Student: The target is an acyl carrier protein from Aurantimonadaceae.

Target sequence: MLTSAVDAASAEARAVVGPKVRAAIADILGVAKFEVTDGASLTNDLGADSLDLVEIAIELEGQFDVVLDDETVERAASVKDFVDAVMTCLARRAS

Starting binder: SARQERAERELRDVFRDYLRALRPLRRTPEFQREAAEALGMEDPEAAAAVVAQPERRRLRREYDELLARILQ

Co-folded model of the target and the binder:
Amino acid sequence: MLTSAVDAASAEARAVVGPKVRAAIADILGVAKFEVTDGASLTNDLGADSLDLVEIAIELEGQFDVVLDDETVERAASVKDFVDAVMTCLARRAS
Amino acid sequence: SARQERAERELRDVFRDYLRALRPLRRTPEFQREAAEALGMEDPEAAAAVVAQPERRRLRREYDELLARILQ
């Protein structure tokens, strides 16, 4: 029961977090929202450079009131990686 | 090269630290409200983003210049 409730709450949180992360990425990179899919490569598909990734991370930290560590940001290859990073920070805060 | 990669990381880290220090100032309700008032915009977050644009463009130029020096 507790585990199922936690899983449902996590899925609901991801449904809110995902679109917000994708919108922030689209805005910062200047690309259309439909191009920002979970599997999209930030550098190869969306043209992000290192400063862009930093800007994305800082924007997400502000929106969600979390801290994204530098290693996580450096390793982020795809849009999904940023969504996962935010979800991990939110899960850690809730516990 | 390994030397260029290290320099690139250091450059990114400096800009990250600077942007992280600025973020609280730009997300305060007071800054957002003042920006909306000054620009006559209904959306405080959008107004704050517009006010921040010149600084973002300046930072992009500085970053690009420094990166070009690293890669030459």

Every structure and binding effect here is a computed prediction, not a measurement.

In the first trial, does Y63R make predicted binding drop?

Tutor: Yes, it drops. Y63, in the binder's third helix, rests against target L51, and with arginine the binder has no reliable placement. A charged tip probably covers that leucine less well than an aromatic ring. We keep the starting binder as the working design.

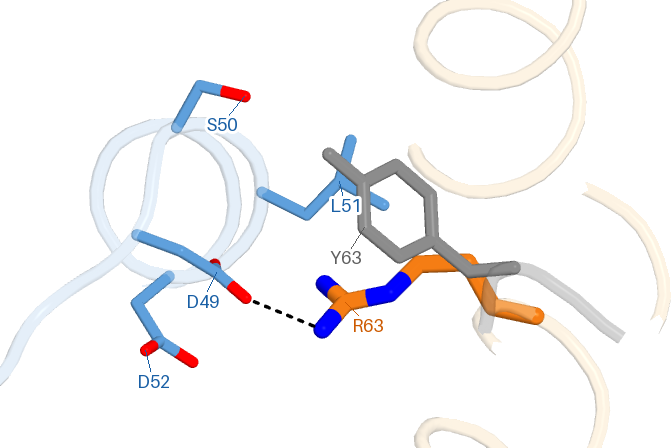
Y63R near target D49, L51 and D52, with the old side chain gray, the new one orange and target residues blue. In every panel, a dashed line is a polar contact in that particular model; the text follows the consensus of the predictions, so the two can differ.

Student: Is R23L an upgrade over the working design?

Tutor: Yes, it's a predicted upgrade. In the first helix, R23 lies against target I58 and G62 without forming a salt bridge. Leucine keeps the I58 contact, and plausibly suits that nonpolar surface better. The swap stays.

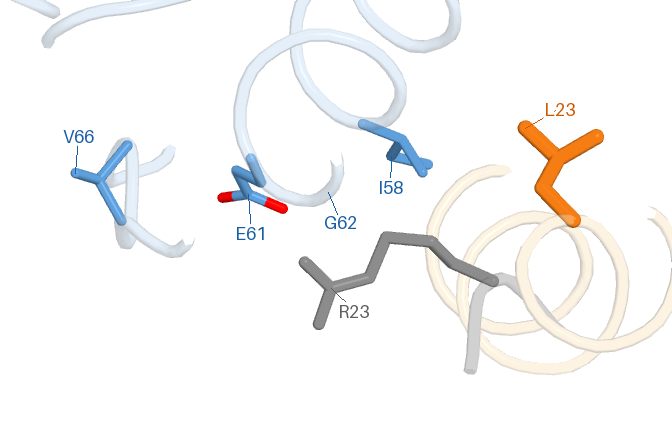
R23L beside target I58, E61 and G62.

Student: How does A49V with L66Q fare?

Tutor: It fares better in the model, and both swaps carry forward. Neither third-helix position touches the target steadily, before or after. Binder R27 gains a hydrogen bond to the backbone of target I58, but the contacts don't reveal which swap helps.

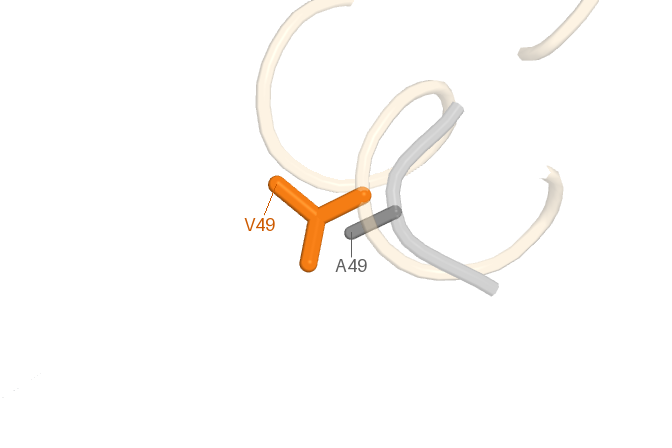
A49V, with no target residue close enough to draw.

Student: Does L19M with R27S reduce predicted affinity?

Tutor: Yes, sharply, so both are discarded. In the first helix, L19 only grazes the target, while methionine settles against target V54, E55 and I58. Serine, however, gives up R27's backbone hydrogen bond and its salt bridge to target E59. Binder F15 also loses target L51, and binder R20 loses target D70. Those losses may outweigh the added packing, though neither swap is tested alone.

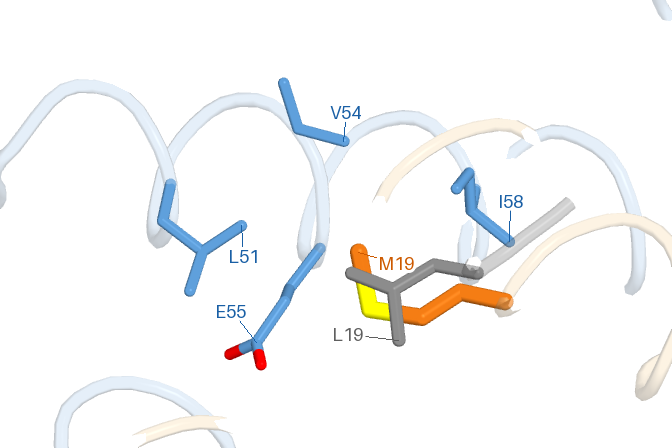
L19M among target L51, V54, E55 and I58.

Student: Judge Y18E: does predicted binding drop?

Tutor: No, it climbs, and E18 joins the working design. Neither residue makes steady target contact, so the effect seems indirect. Along the same helix, binder L19, L23 and P24 gain contacts with target L51, E55 and I58 respectively. Binder F15 leaves L51, and binder R27 and R56 lose hydrogen bonds to the target's backbone.

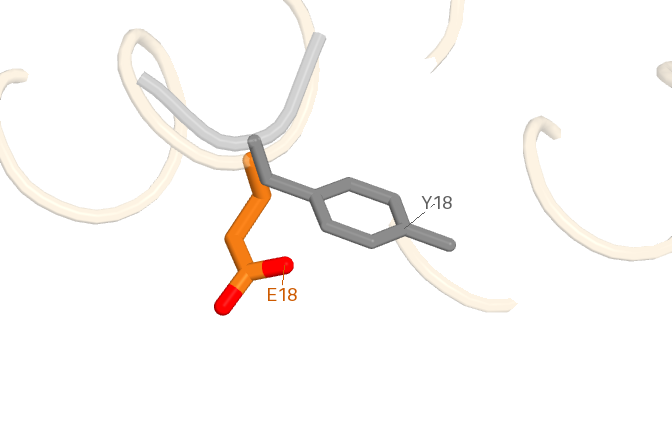
Y18E, with no target residue in drawing range.

Student: Is R20K with P24A an upgrade?

Tutor: No, it's a large predicted downgrade. Both first-helix residues touch target I58, and R20 also pairs with target E61. Lysine keeps the packing but not the salt bridge, alanine loses contact, and the binder shifts. Either swap could be responsible, and neither is kept.

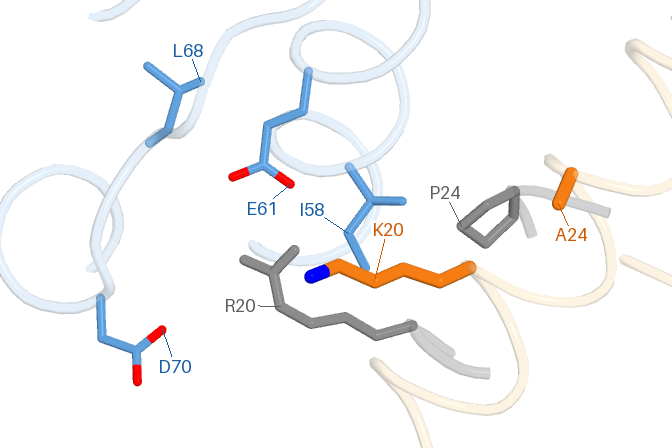
R20K and P24A near target I58, E61 and D70.

Student: How does R60K compare with the working design?

Tutor: It fares far worse in the prediction, so arginine stays. From the third helix, R60 forms salt bridges with target D49 and D52 while lying against L51. With lysine, no dependable complex emerges. Positive charge alone is evidently not enough: arginine's longer reach and broad guanidinium group probably let it span neighboring carboxylates.

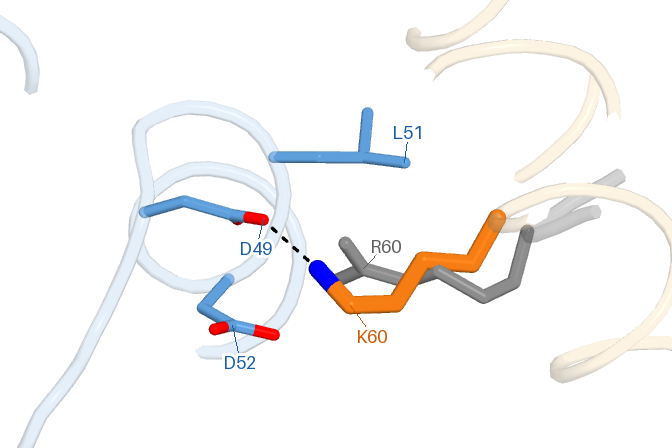
R60K beside target D49, L51 and D52.

Student: Does R9Y with R12M reduce predicted affinity?

Tutor: No, it leaves it about as is, and the working design is unchanged. Both first-helix arginines lose salt bridges to target E74. Tyrosine merely brushes E74, while methionine keeps target S50 and trades V54 for L51. Binder R16 picks up E74, and binder D13 no longer sits near that like charge, which may compensate.

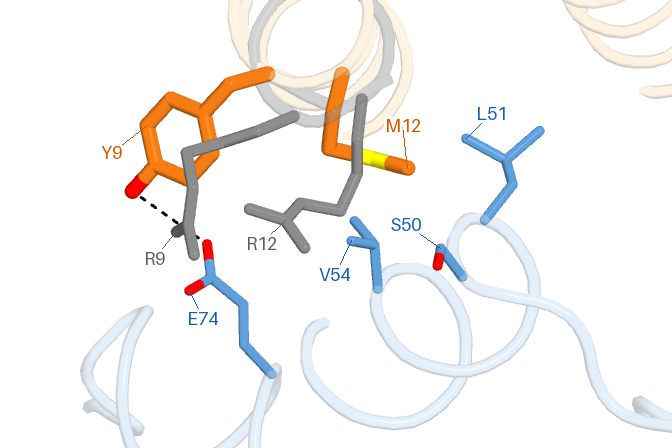
R9Y and R12M near target S50, L51, V54 and E74.

Student: With L19D, does predicted binding drop?

Tutor: Yes, it drops steeply, so leucine stays. L19 leans on target L51, whereas aspartate sits against I58 in a shifted pose, and binder L23 and P24 lose contacts. A carboxylate is probably costly among nonpolar side chains and so near target E55.

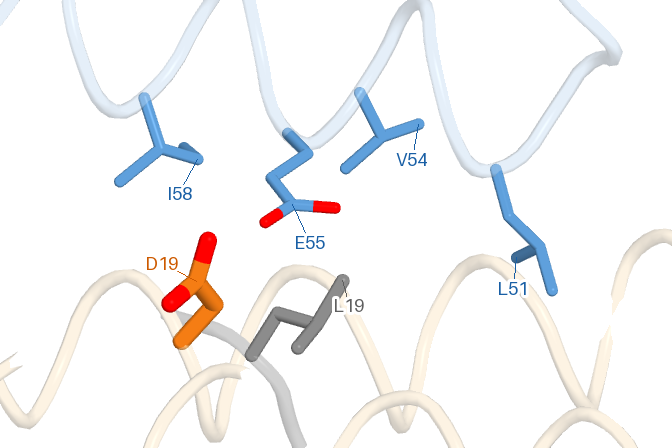
L19D among target L51, V54, E55 and I58.

Student: Is A7Q with A46E an upgrade?

Tutor: Yes, it's an upgrade in the model, and both are kept. These positions, in the first and third helices, make no steady target contact in either form. Yet the pose moves: binder F15 now nestles against target L51, V54 and E55, while binder R12 and D13 leave target E74. The better-seated ring may explain the gain, but why the binder moves is unclear.

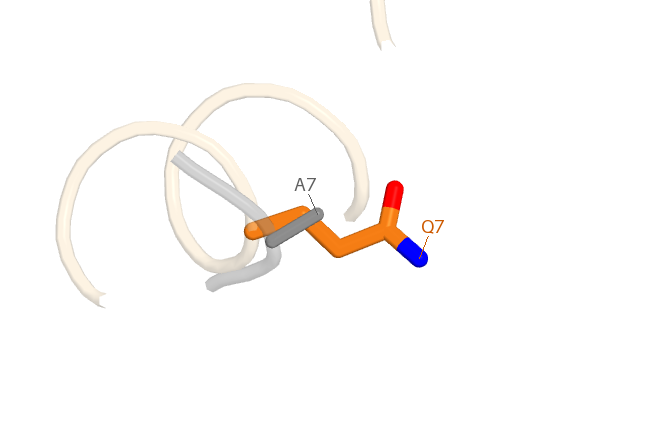
A7Q, with the old binder laid onto the new pose and no target residue close enough to draw.

Student: How does L19D fare on this working design?

Tutor: It again fares far worse in the prediction and is dropped. L19 now lies against target E55 and I58, and aspartate retains only I58, consistent with repulsion from E55. Binder R56 trades target D27 for E59, and binder V49 and Q53 lose their contacts.

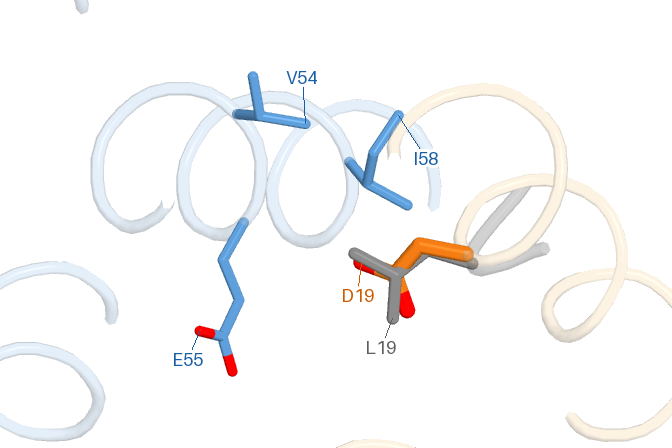
L19D beside target V54, E55 and I58.

Student: Does R57Y reduce predicted affinity?

Tutor: Yes, it reduces it, so R57 stays. Its salt bridge from the third helix to target D27 becomes a tyrosine hydrogen bond. A neutral hydroxyl is likely a weaker partner for that aspartate.

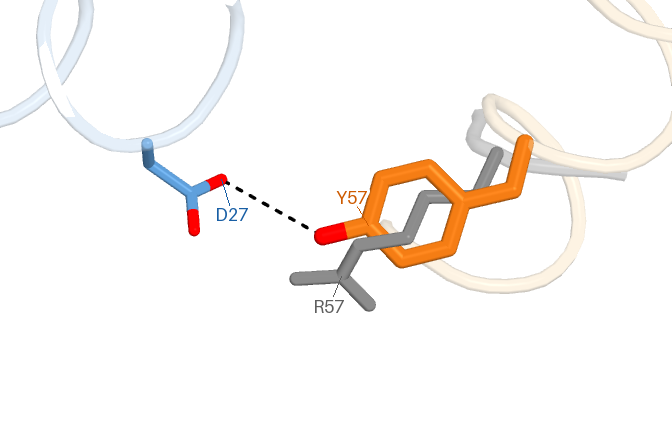
R57Y next to target D27.

Student: Judge E8H with R60Y: does predicted binding drop?

Tutor: Yes, heavily, and neither is kept. Histidine in the first helix just skims target S50, where E8 had no steady contact. Tyrosine touches target L51 and hydrogen-bonds to E55, but forfeits R60's salt bridges to D49, D52 and E55. The pose shifts, and binder F15 loses target V54 and E55. Given R60K, I suspect the missing arginine, though this pair cannot prove it.

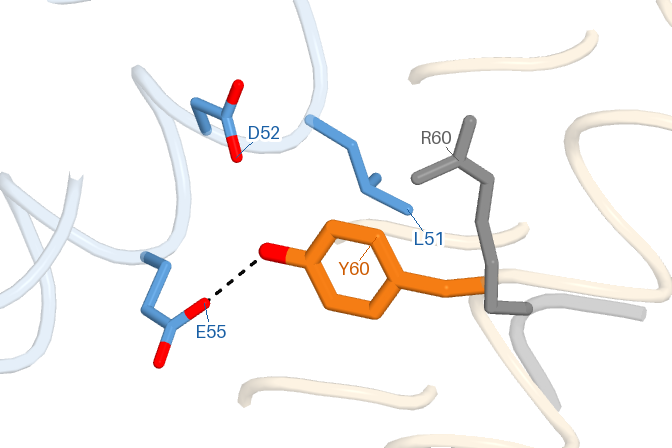
R60Y near target L51, D52 and E55, with the old binder laid onto the new pose.

Student: Is F15I with R60K an upgrade?

Tutor: No, it's a severe predicted downgrade, and we discard it. F15 and R60 both press against target L51 and E55, and without them the binder finds no trustworthy position. R60K was already damaging alone, so this says little about isoleucine at 15.

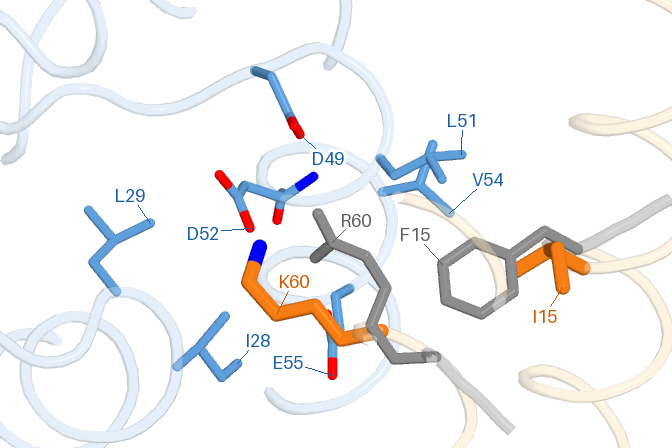
F15I and R60K laid onto the earlier pose, near target D49, L51, D52, V54 and E55.

Student: How does F15D fare by itself?

Tutor: It fares far worse in the model, so F15 remains. The ring covers target L51, V54 and E55, while the aspartate variant cannot be placed with confidence. It likely both uncovers a hydrophobic patch and puts negative charge beside E55.

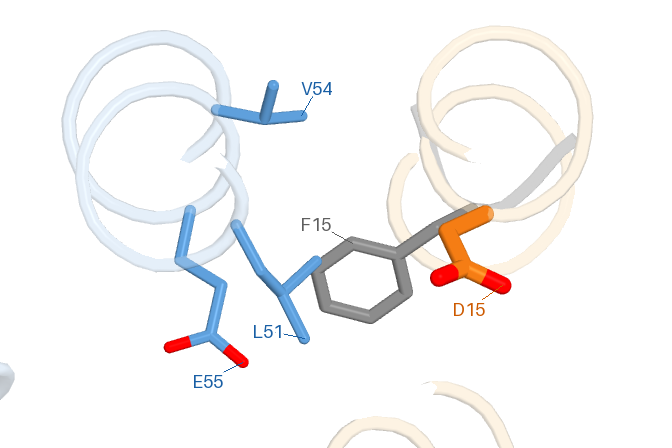
F15D facing target L51, V54 and E55.

Student: Does R27V with R60T reduce predicted affinity?

Tutor: Yes, greatly, and both are set aside. In the working design, R27 pairs with target D65 and hydrogen-bonds to the backbone of E61, while R60 holds the acids around L51. Short, neutral side chains cannot form those salt bridges, and no convincing pose remains. The loss can't be divided between the swaps.

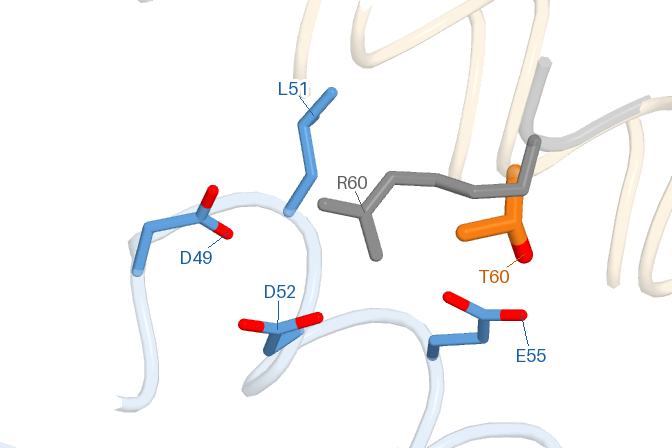
R60T laid onto the earlier pose, near target D49, L51, D52 and E55.

Student: With V49A, does predicted binding drop?

Tutor: Yes, it drops, so valine stays. V49 had no steady contact when introduced, but now touches target Q63. Alanine only grazes target E59, and binder Q53 loses its hydrogen bond to that glutamate. Valine's extra bulk seems to support this edge of the interface.

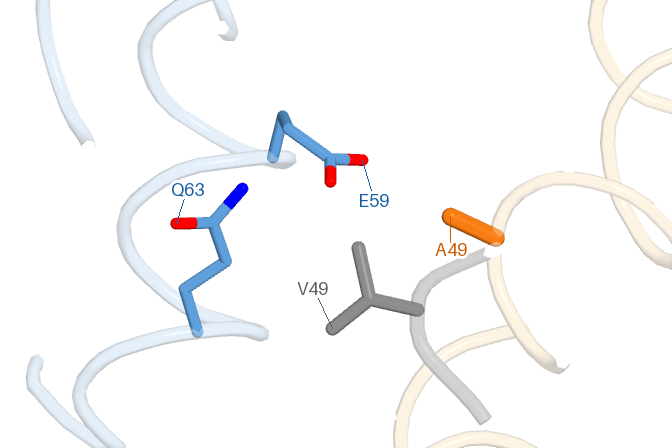
V49A near target E59 and Q63.

Student: Is R60E with D64F an upgrade?

Tutor: No, it's a major predicted downgrade, with no reliable pose, and neither is kept. Glutamate would face target D49, D52 and E55 with like charge. D64, a helical turn away, only brushes target L51, and phenylalanine's own effect there can't be separated out.

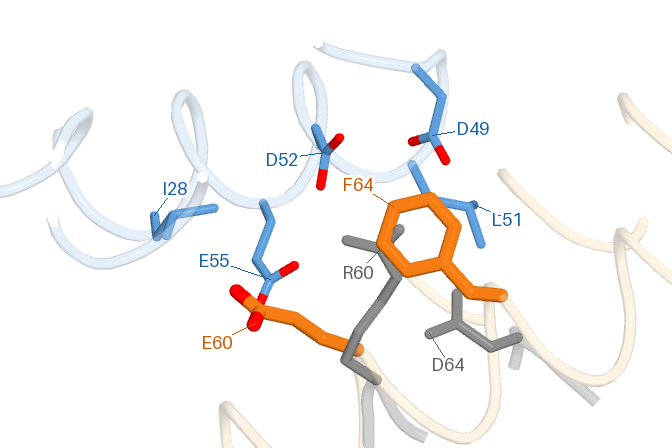
R60E and D64F laid onto the earlier pose, near target D49, L51, D52 and E55.

Student: Which design is best overall?

Tutor: The one carrying A7Q, Y18E, R23L, A46E, A49V and L66Q. It is predicted to bind far better than the start, with a confidently modelled interface.

Final sequence: SARQERQERELRDVFRDELRALLPLRRTPEFQREAAEALGMEDPEEAAVVVAQPERRRLRREYDEQLARILQ

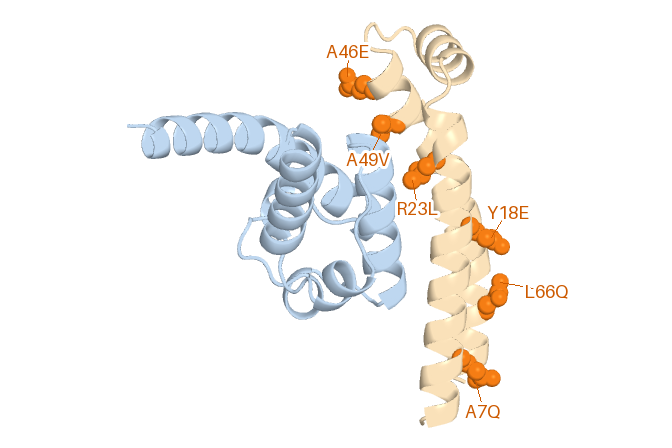
The final complex, with the target pale blue, the binder pale orange and side chains that differ from the start as orange spheres.

Student: What does this target want from a binder?

Tutor: The predictions favor nonpolar side chains over the target's L51, V54 and I58, surrounded by arginines that meet its acids. On the binder, that means phenylalanine at 15 and leucine at 19 and 23, with valine at 49 against target Q63. Tyrosine at 63 is preferred to arginine, although it makes no steady contact in the final pose.

Arginine at 60 is especially favored, reaching target D49, D52 and E55, and arginine at 57 suits D27. Binder R20 and R27 pair with target E61 and D65, though each is only swapped alongside another residue. Salt bridges to target E74 look dispensable, and swaps outside the interface can help, perhaps by adjusting the pose.

The predictions argue against aspartate at 15 or 19, trading the charge at 57 for tyrosine, and replacing R60, even with lysine.